# Mutating a nanobody against a Thermogladius CopG-family protein

The target is a putative transcriptional regulator of the CopG family, from Thermogladius.

Target sequence: MKRRRFGISLPEELACELDRISREHGLDRSSVIATAVEKYVEGMSHYKNRHECLGVCIAVTEGEPNLRLEEFREVVVGYYHNHAKGLCLNIFVLRGDSNKVLELYYKLKKSSKKTVLVPLH

Starting nanobody, numbered sequentially rather than by an antibody scheme: QVQLVESGGGSVQAGGSLRLSCAASGSTSMIFMMAWFRQAPGKGREGVAVIVQGPKYADAVKGRFTISQDNAKNTLYLQMNSLKPEDTAMYYCAAAKTGSVDLDLFAPEEYDYWGQGTQVTVSS

Modelled complex:
């Protein structure tokens, strides 16, 4: 398989974690980065063409999420949350227009301590 | 933290129409679904219409009732046409911040916030 070389710059804390993970798992850094990029590209390729999307978005917030759920009703088929110690774990079950799903994801990511979007198909 | 207030009930002859309103106030941005329920004397509460992604209706009211929502005013509506004596009941507005479109959306247990109700009486 053809390989292409380029350099990257990472925040020091993230670079240190990359080195730790590589060492602990017996992997070279290029392999860890390639896996991470592949997952990101597969996620983006999933949404590259407008389509019916099924997925889950998880967001950790302080209090209620900073969004109006009505703006996303066409794609939110379920919403659940739990609160503990000043944090809220929010779970959005999503089905519908992939562009709207991504809009929701980025809106949550902007105002959340942690956000994960998992495509299910 | 959500208050619901119904209005628009009243008395009407069979075949008539009424429009119910439900004003929502408080922390309304994360309301997932809203519904109209009704309760006739001596009976349990039954679901009438739900709005979640779009409208859904109980079989008894399909084609006669229309649920709608004005997000700018945080107001839920129920347009009731071709009213029958069997529609006589106390009508309640309900809301939930959590749920799923795949659950029984007409189950009262799925809703956390309730109004005090507005009476609809349909005479023969």

All structures and outcomes here are computed, not measured in an experiment.

## Step 1: M33→L

The starting nanobody is the first running best. Its M33, in the CDR1 loop, makes no consistent contact with the target. M33→L is predicted to bind about as tightly as the running best and is not kept.

Leucine finds no lasting partner either, so this exchange of hydrophobic side chains probably leaves the interface undisturbed.

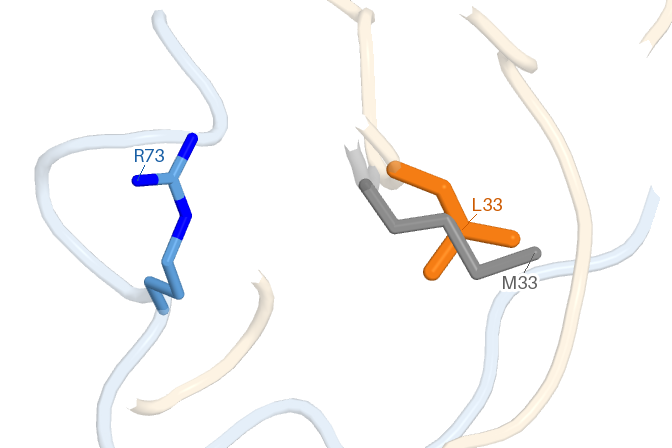
M33→L is shown with target R73, the old side chain in gray, the new one in orange and target residues in blue. The close-ups each come from a single predicted structure, whose polar contacts are dashed; the description keeps to bonds found in a majority of the models.

## Step 2: F32→Y + G99→R

Binder F32, in CDR1, rests against target L69, V76, V77 and G78. Binder G99, in CDR3, forms a backbone-to-backbone hydrogen bond with target Y79. Against the target, the double mutant is predicted to perform far worse than the running best and is dropped.

It cannot be placed reliably on the target, so its contacts are unknown. Tyrosine may push a hydroxyl into a nonpolar patch, or arginine may crowd the closely paired backbones.

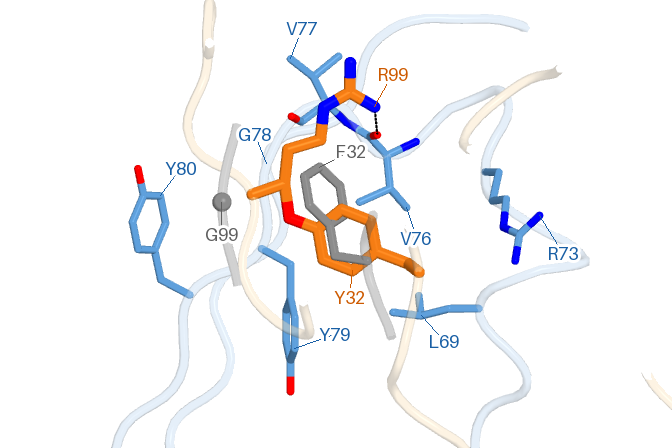
F32→Y + G99→R is shown with target L69, R73 and V76 through Y80.

## Step 3: F32→L + M33→N

Binder F32 covers the target patch around L69 and V76, while its neighbor M33 has no regular partner. If F32→L + M33→N is introduced, binding is expected to weaken, so the running best stands.

Leucine meets target L69 and Y79 but loses V76, V77 and G78. Elsewhere, binder T98 loses target Y80 and H81, while binder D102 gains a salt bridge to target R95. The smaller side chain probably covers the patch less well, though the asparagine may also contribute.

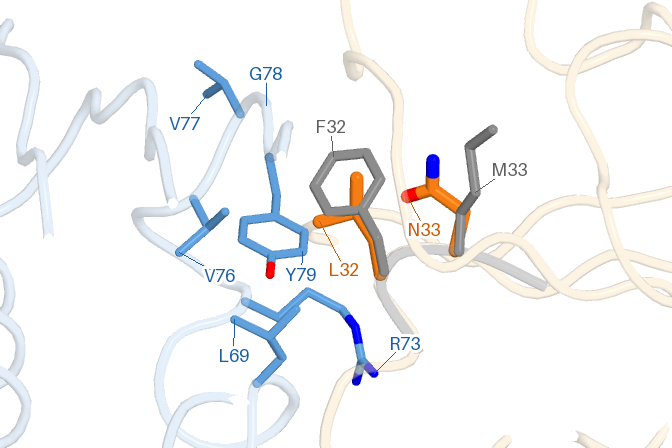
F32→L + M33→N is shown with target L69, R73 and V76 through Y79.

## Step 4: I31→F + D102→Q

Binder I31, in CDR1, hydrogen-bonds through its backbone to target R73, and D102, in CDR3, only grazes target R95. With the running best as the baseline, the pair sharply lowers predicted affinity and is discarded.

No dependable bound structure emerges. A bulky ring could distort CDR1, and glutamine gives up a negative charge near the target's arginine, but these effects cannot be separated.

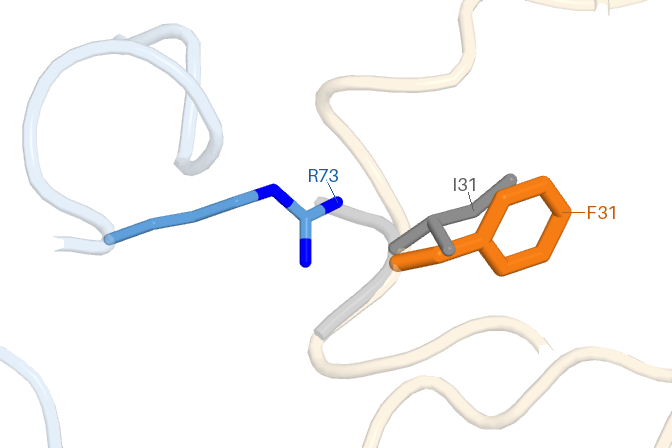
I31→F is shown with target R73, the variant overlaid on the earlier design's pose.

## Step 5: T98→W + G99→F

In CDR3, binder T98 lies against target Y79, Y80 and H81, beside the backbone bond from G99 to Y79. Once both mutations are made, the nanobody is predicted to bind far more loosely, and neither is kept.

Its position on the target becomes uncertain. Adjacent large rings plausibly prevent CDR3 from lying close along the target strand.

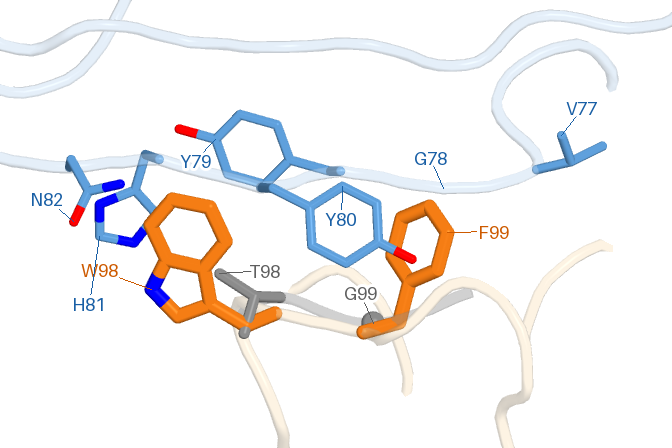
T98→W + G99→F is overlaid on the earlier design's pose, with target V77 through N82.

## Step 6: S27→D + S29→L

In CDR1, binder S27 brushes target E64, while S29 leans on target R68 and pairs its backbone with that of target L69. In the prediction, S27→D + S29→L appears to impair binding, so both serines stay.

The new residues keep the same contacts, which therefore do not explain the loss. Repulsion between the aspartate and target E64 is one possibility.

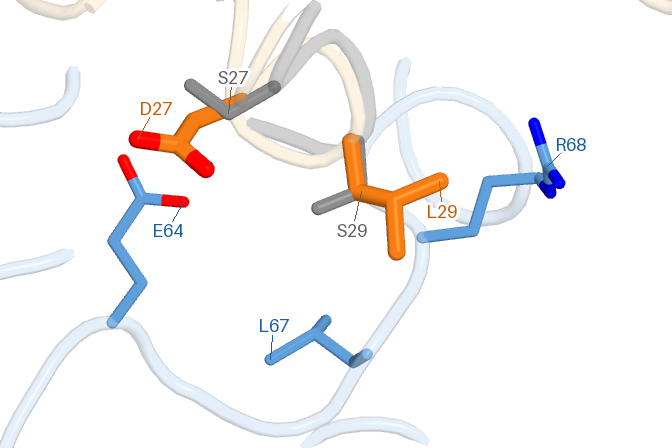
S27→D + S29→L is shown with target E64, L67 and R68.

## Step 7: T98→H

Binder T98, which touches target Y79, Y80 and H81, now changes alone. The prediction flags T98→H as probably tighter, and it becomes the running best.

Histidine only skims target Y79, but neighboring binder K97 gains a backbone hydrogen bond to target H81. The benefit may therefore come from how the loop settles, more than from the new side chain's own contacts.

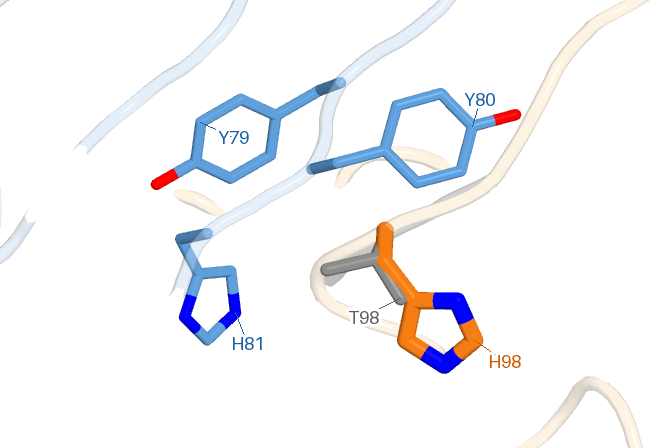
T98→H is shown with target Y79, Y80 and H81.

## Step 8: F32→L + D102→E

In the new running best, binder F32 touches target L69 and V76 through Y79, and binder D102 forms a salt bridge with target R95. Against the target, the F32→L + D102→E form is computed to perform worse and is set aside.

Glutamate preserves the salt bridge, and binder Q53 gains a hydrogen bond to the backbone of target V76. Leucine again loses target V76, V77 and G78. That echo of step 3 makes it the likelier cause, although neither step isolates it.

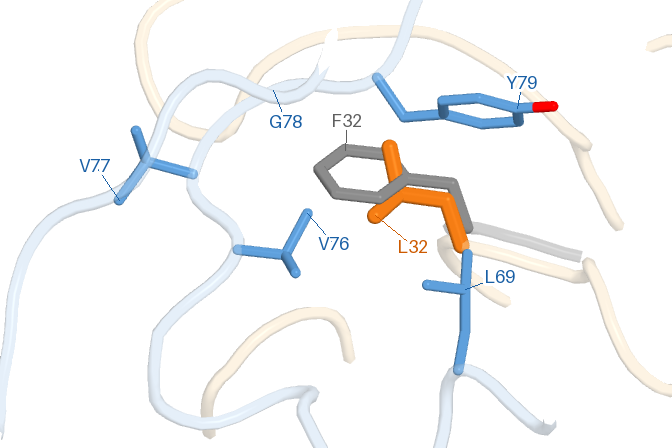
F32→L is shown with target L69 and V76 through Y79.

## Step 9: L103→G + E110→L

Both positions lie in the binder's CDR3, where L103 lightly touches target Y80 and E110 has no persistent target contact. If L103→G + E110→L is introduced, binding is expected to improve, and both mutations join T98→H in the running best.

Neither new residue steadily engages the target, so contacts do not explain the gain. Altered loop flexibility or the loss of a negative charge might help, and neither mutation can take sole credit.

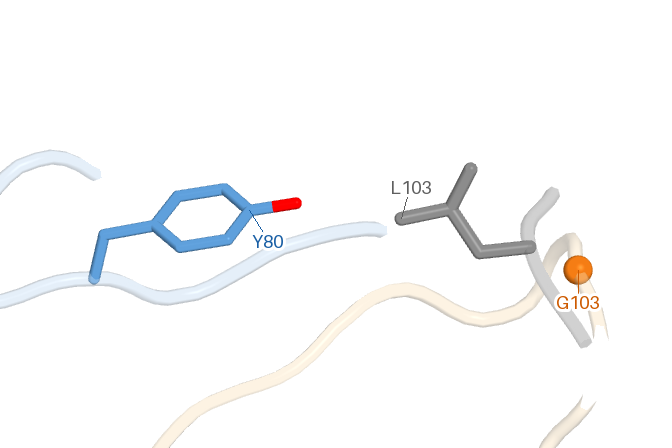
L103→G is shown with target Y80.

## Step 10: F32→H

Binder F32 still sits against target L69 and V76 through Y79. Relative to the running best, F32→H greatly lowers predicted affinity and is rejected.

The variant has no trustworthy placement on the target. Histidine is aromatic but smaller and more polar than phenylalanine, so this single mutation suggests that the patch needs a hydrophobic ring.

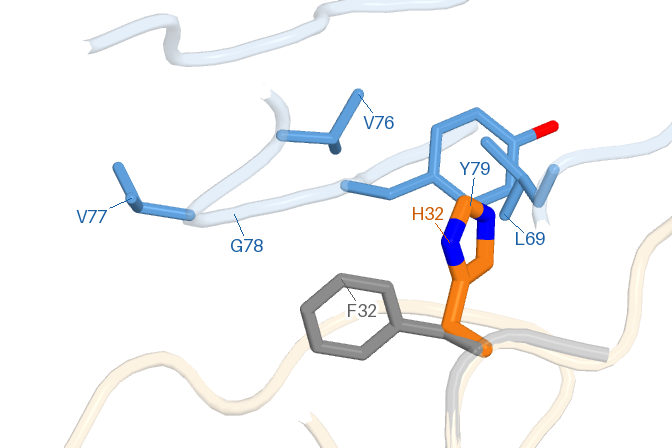
F32→H is overlaid on the earlier design's pose, with target L69 and V76 through Y79.

## Step 11: F32→H + Q53→Y

The same change to binder F32 is now paired with one in CDR2, where Q53 lies against target R73 and hydrogen-bonds to its backbone. With both in place, the nanobody is predicted to bind much more loosely, and the running best stays.

The bound arrangement is again unresolved. F32→H is damaging enough alone, so we learn only that tyrosine does not appear to rescue it.

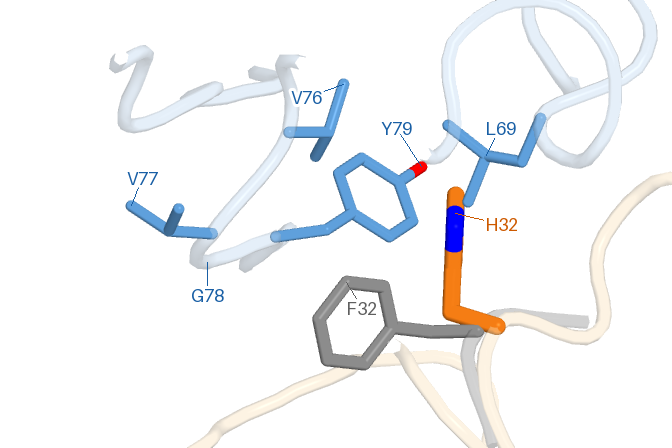
F32→H from the double mutant is overlaid on the earlier design's pose, with target L69 and V76 through Y79.

## Step 12: G99→Y

Binder G99, the backbone partner of target Y79, now changes on its own. G99→Y appears to impair modelled binding severely and is not adopted.

No reliable contacts can be read. Glycine takes little room and allows unusual backbone angles, and either property may be needed to pair with the target strand. This would also fit steps 2 and 5.

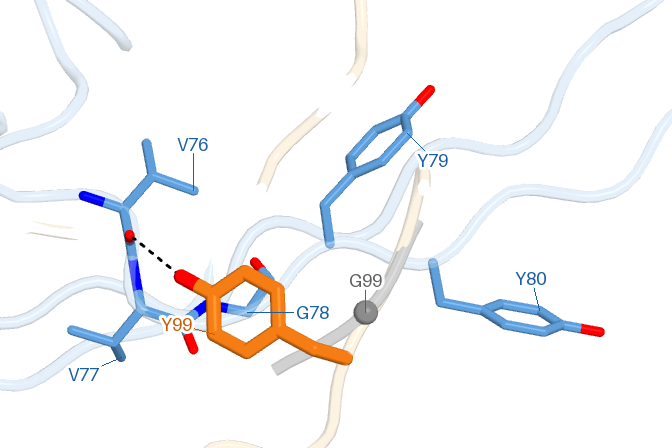
G99→Y is shown with target V76 through Y80.

## Step 13: F32→W + G99→N

These mutations alter both the binder's ring on the target L69 patch and its glycine opposite target Y79. The prediction flags the pair as probably far looser than the running best, which is retained.

The complex cannot be modelled with confidence. Tryptophan may be too large for the patch, and even asparagine may be too much at position 99; either could account for the result.

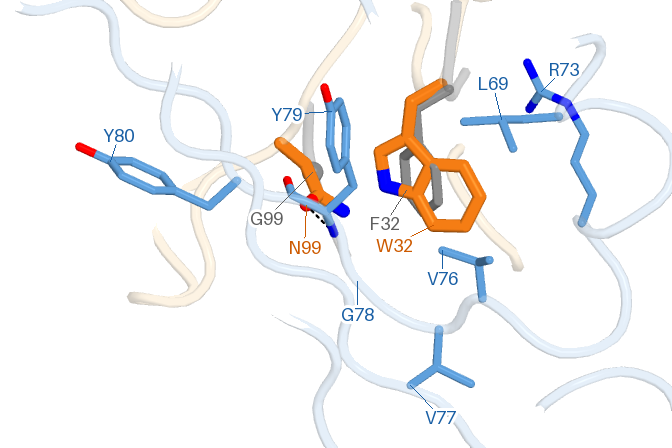
F32→W + G99→N is shown with target L69, R73 and V76 through Y80.

## Step 14: S100→F

In the running best, binder S100 in CDR3 makes only glancing contact with target V77, G78 and Y80. The S100→F form is predicted to perform on a par with it and is not carried forward.

The ring merely brushes target V77, G78 and V93. There seems to be room for bulk here, but no snug fit to reward it.

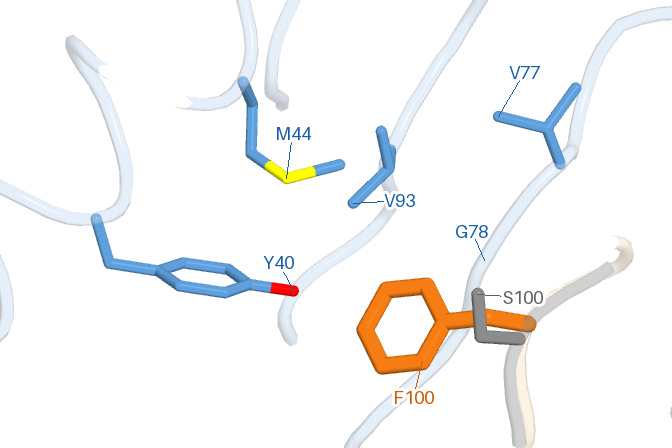
S100→F is shown with target Y40, M44, V77, G78 and V93, the old binder overlaid on the new pose.

## Step 15: K97→Y

Binder K97, in CDR3, rests against target E64 and forms a salt bridge with it, while its backbone hydrogen-bonds to target H81. If K97→Y is introduced, binding is expected to weaken greatly, so lysine stays.

Tyrosine makes only faint contact with target E64, Y79 and H81. Both the salt bridge and the hydrogen bond disappear, suggesting that lysine's positive charge and reach anchor this part of the loop.

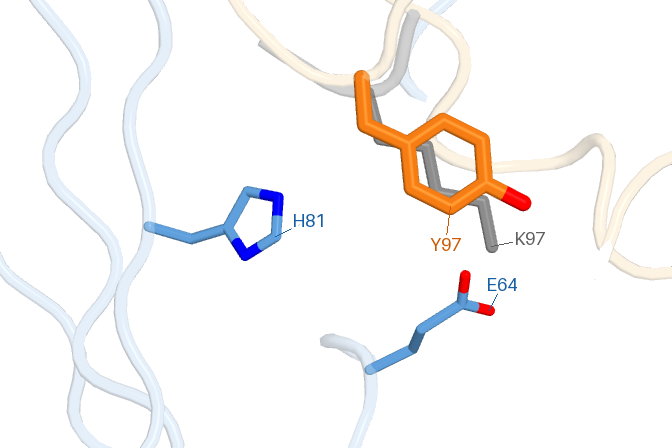
K97→Y is shown with target E64 and H81.

## Step 16: V101→F

Binder V101, in CDR3, nestles against target V77, and their backbones share a hydrogen bond. With the running best as the baseline, V101→F lowers predicted affinity and is dropped.

Phenylalanine keeps both interactions. Farther away, target R73 loses a hydrogen bond with binder framework residue Q69 and gains one with the backbone of binder F32. The local contacts do not explain the loss, though the larger ring may shift how the nanobody sits.

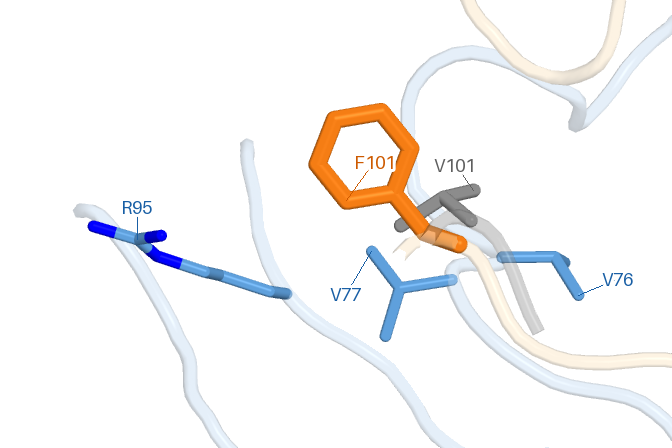
V101→F is shown with target V76, V77 and R95.

## The final design: T98→H + L103→G + E110→L

The overall best is the design from step 9. It is predicted to bind far better than the starting nanobody, with moderate confidence in the modelled interface.

Final sequence: QVQLVESGGGSVQAGGSLRLSCAASGSTSMIFMMAWFRQAPGKGREGVAVIVQGPKYADAVKGRFTISQDNAKNTLYLQMNSLKPEDTAMYYCAAAKHGSVDGDLFAPELYDYWGQGTQVTVSS

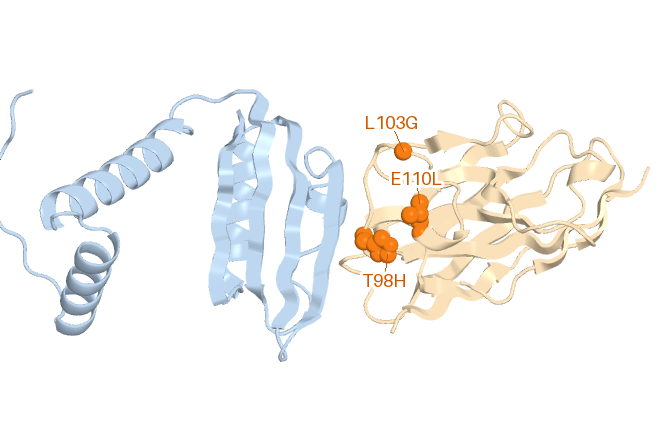
The whole final complex is shown with the target in pale blue, the binder in pale orange and the side chains that differ from the start as orange spheres.

## What this target wants from a binder

The predictions favor a CDR3 that runs along the target strand, with binder G99 and V101 bonding backbone to backbone with target Y79 and V77. They favor glycine at 99, compact valine over phenylalanine at 101, and a positively charged lysine at 97 facing target E64. Histidine at binder position 98 helps, as does the combination of G103 and L110, probably indirectly in both cases.

In CDR1, the predictions favor phenylalanine at 32, covering target L69 and V76 through Y79. Every variant that replaces it fares worse, although only histidine is tested alone. Binder M30 makes broad contact with the target, including L67, L69, Y79 and F92, but is never varied. Binder S29 pairs with the backbone of target L69, binder V52, Q53 and Q69 hydrogen-bond to target R73, and binder N71 touches target E70.

Leucine at binder position 33 and phenylalanine at 100 are tolerated without predicted gain. The changes to avoid, on these predictions, are a more polar or differently sized side chain at 32, added bulk at 99 or 101, and loss of the salt bridge at 97.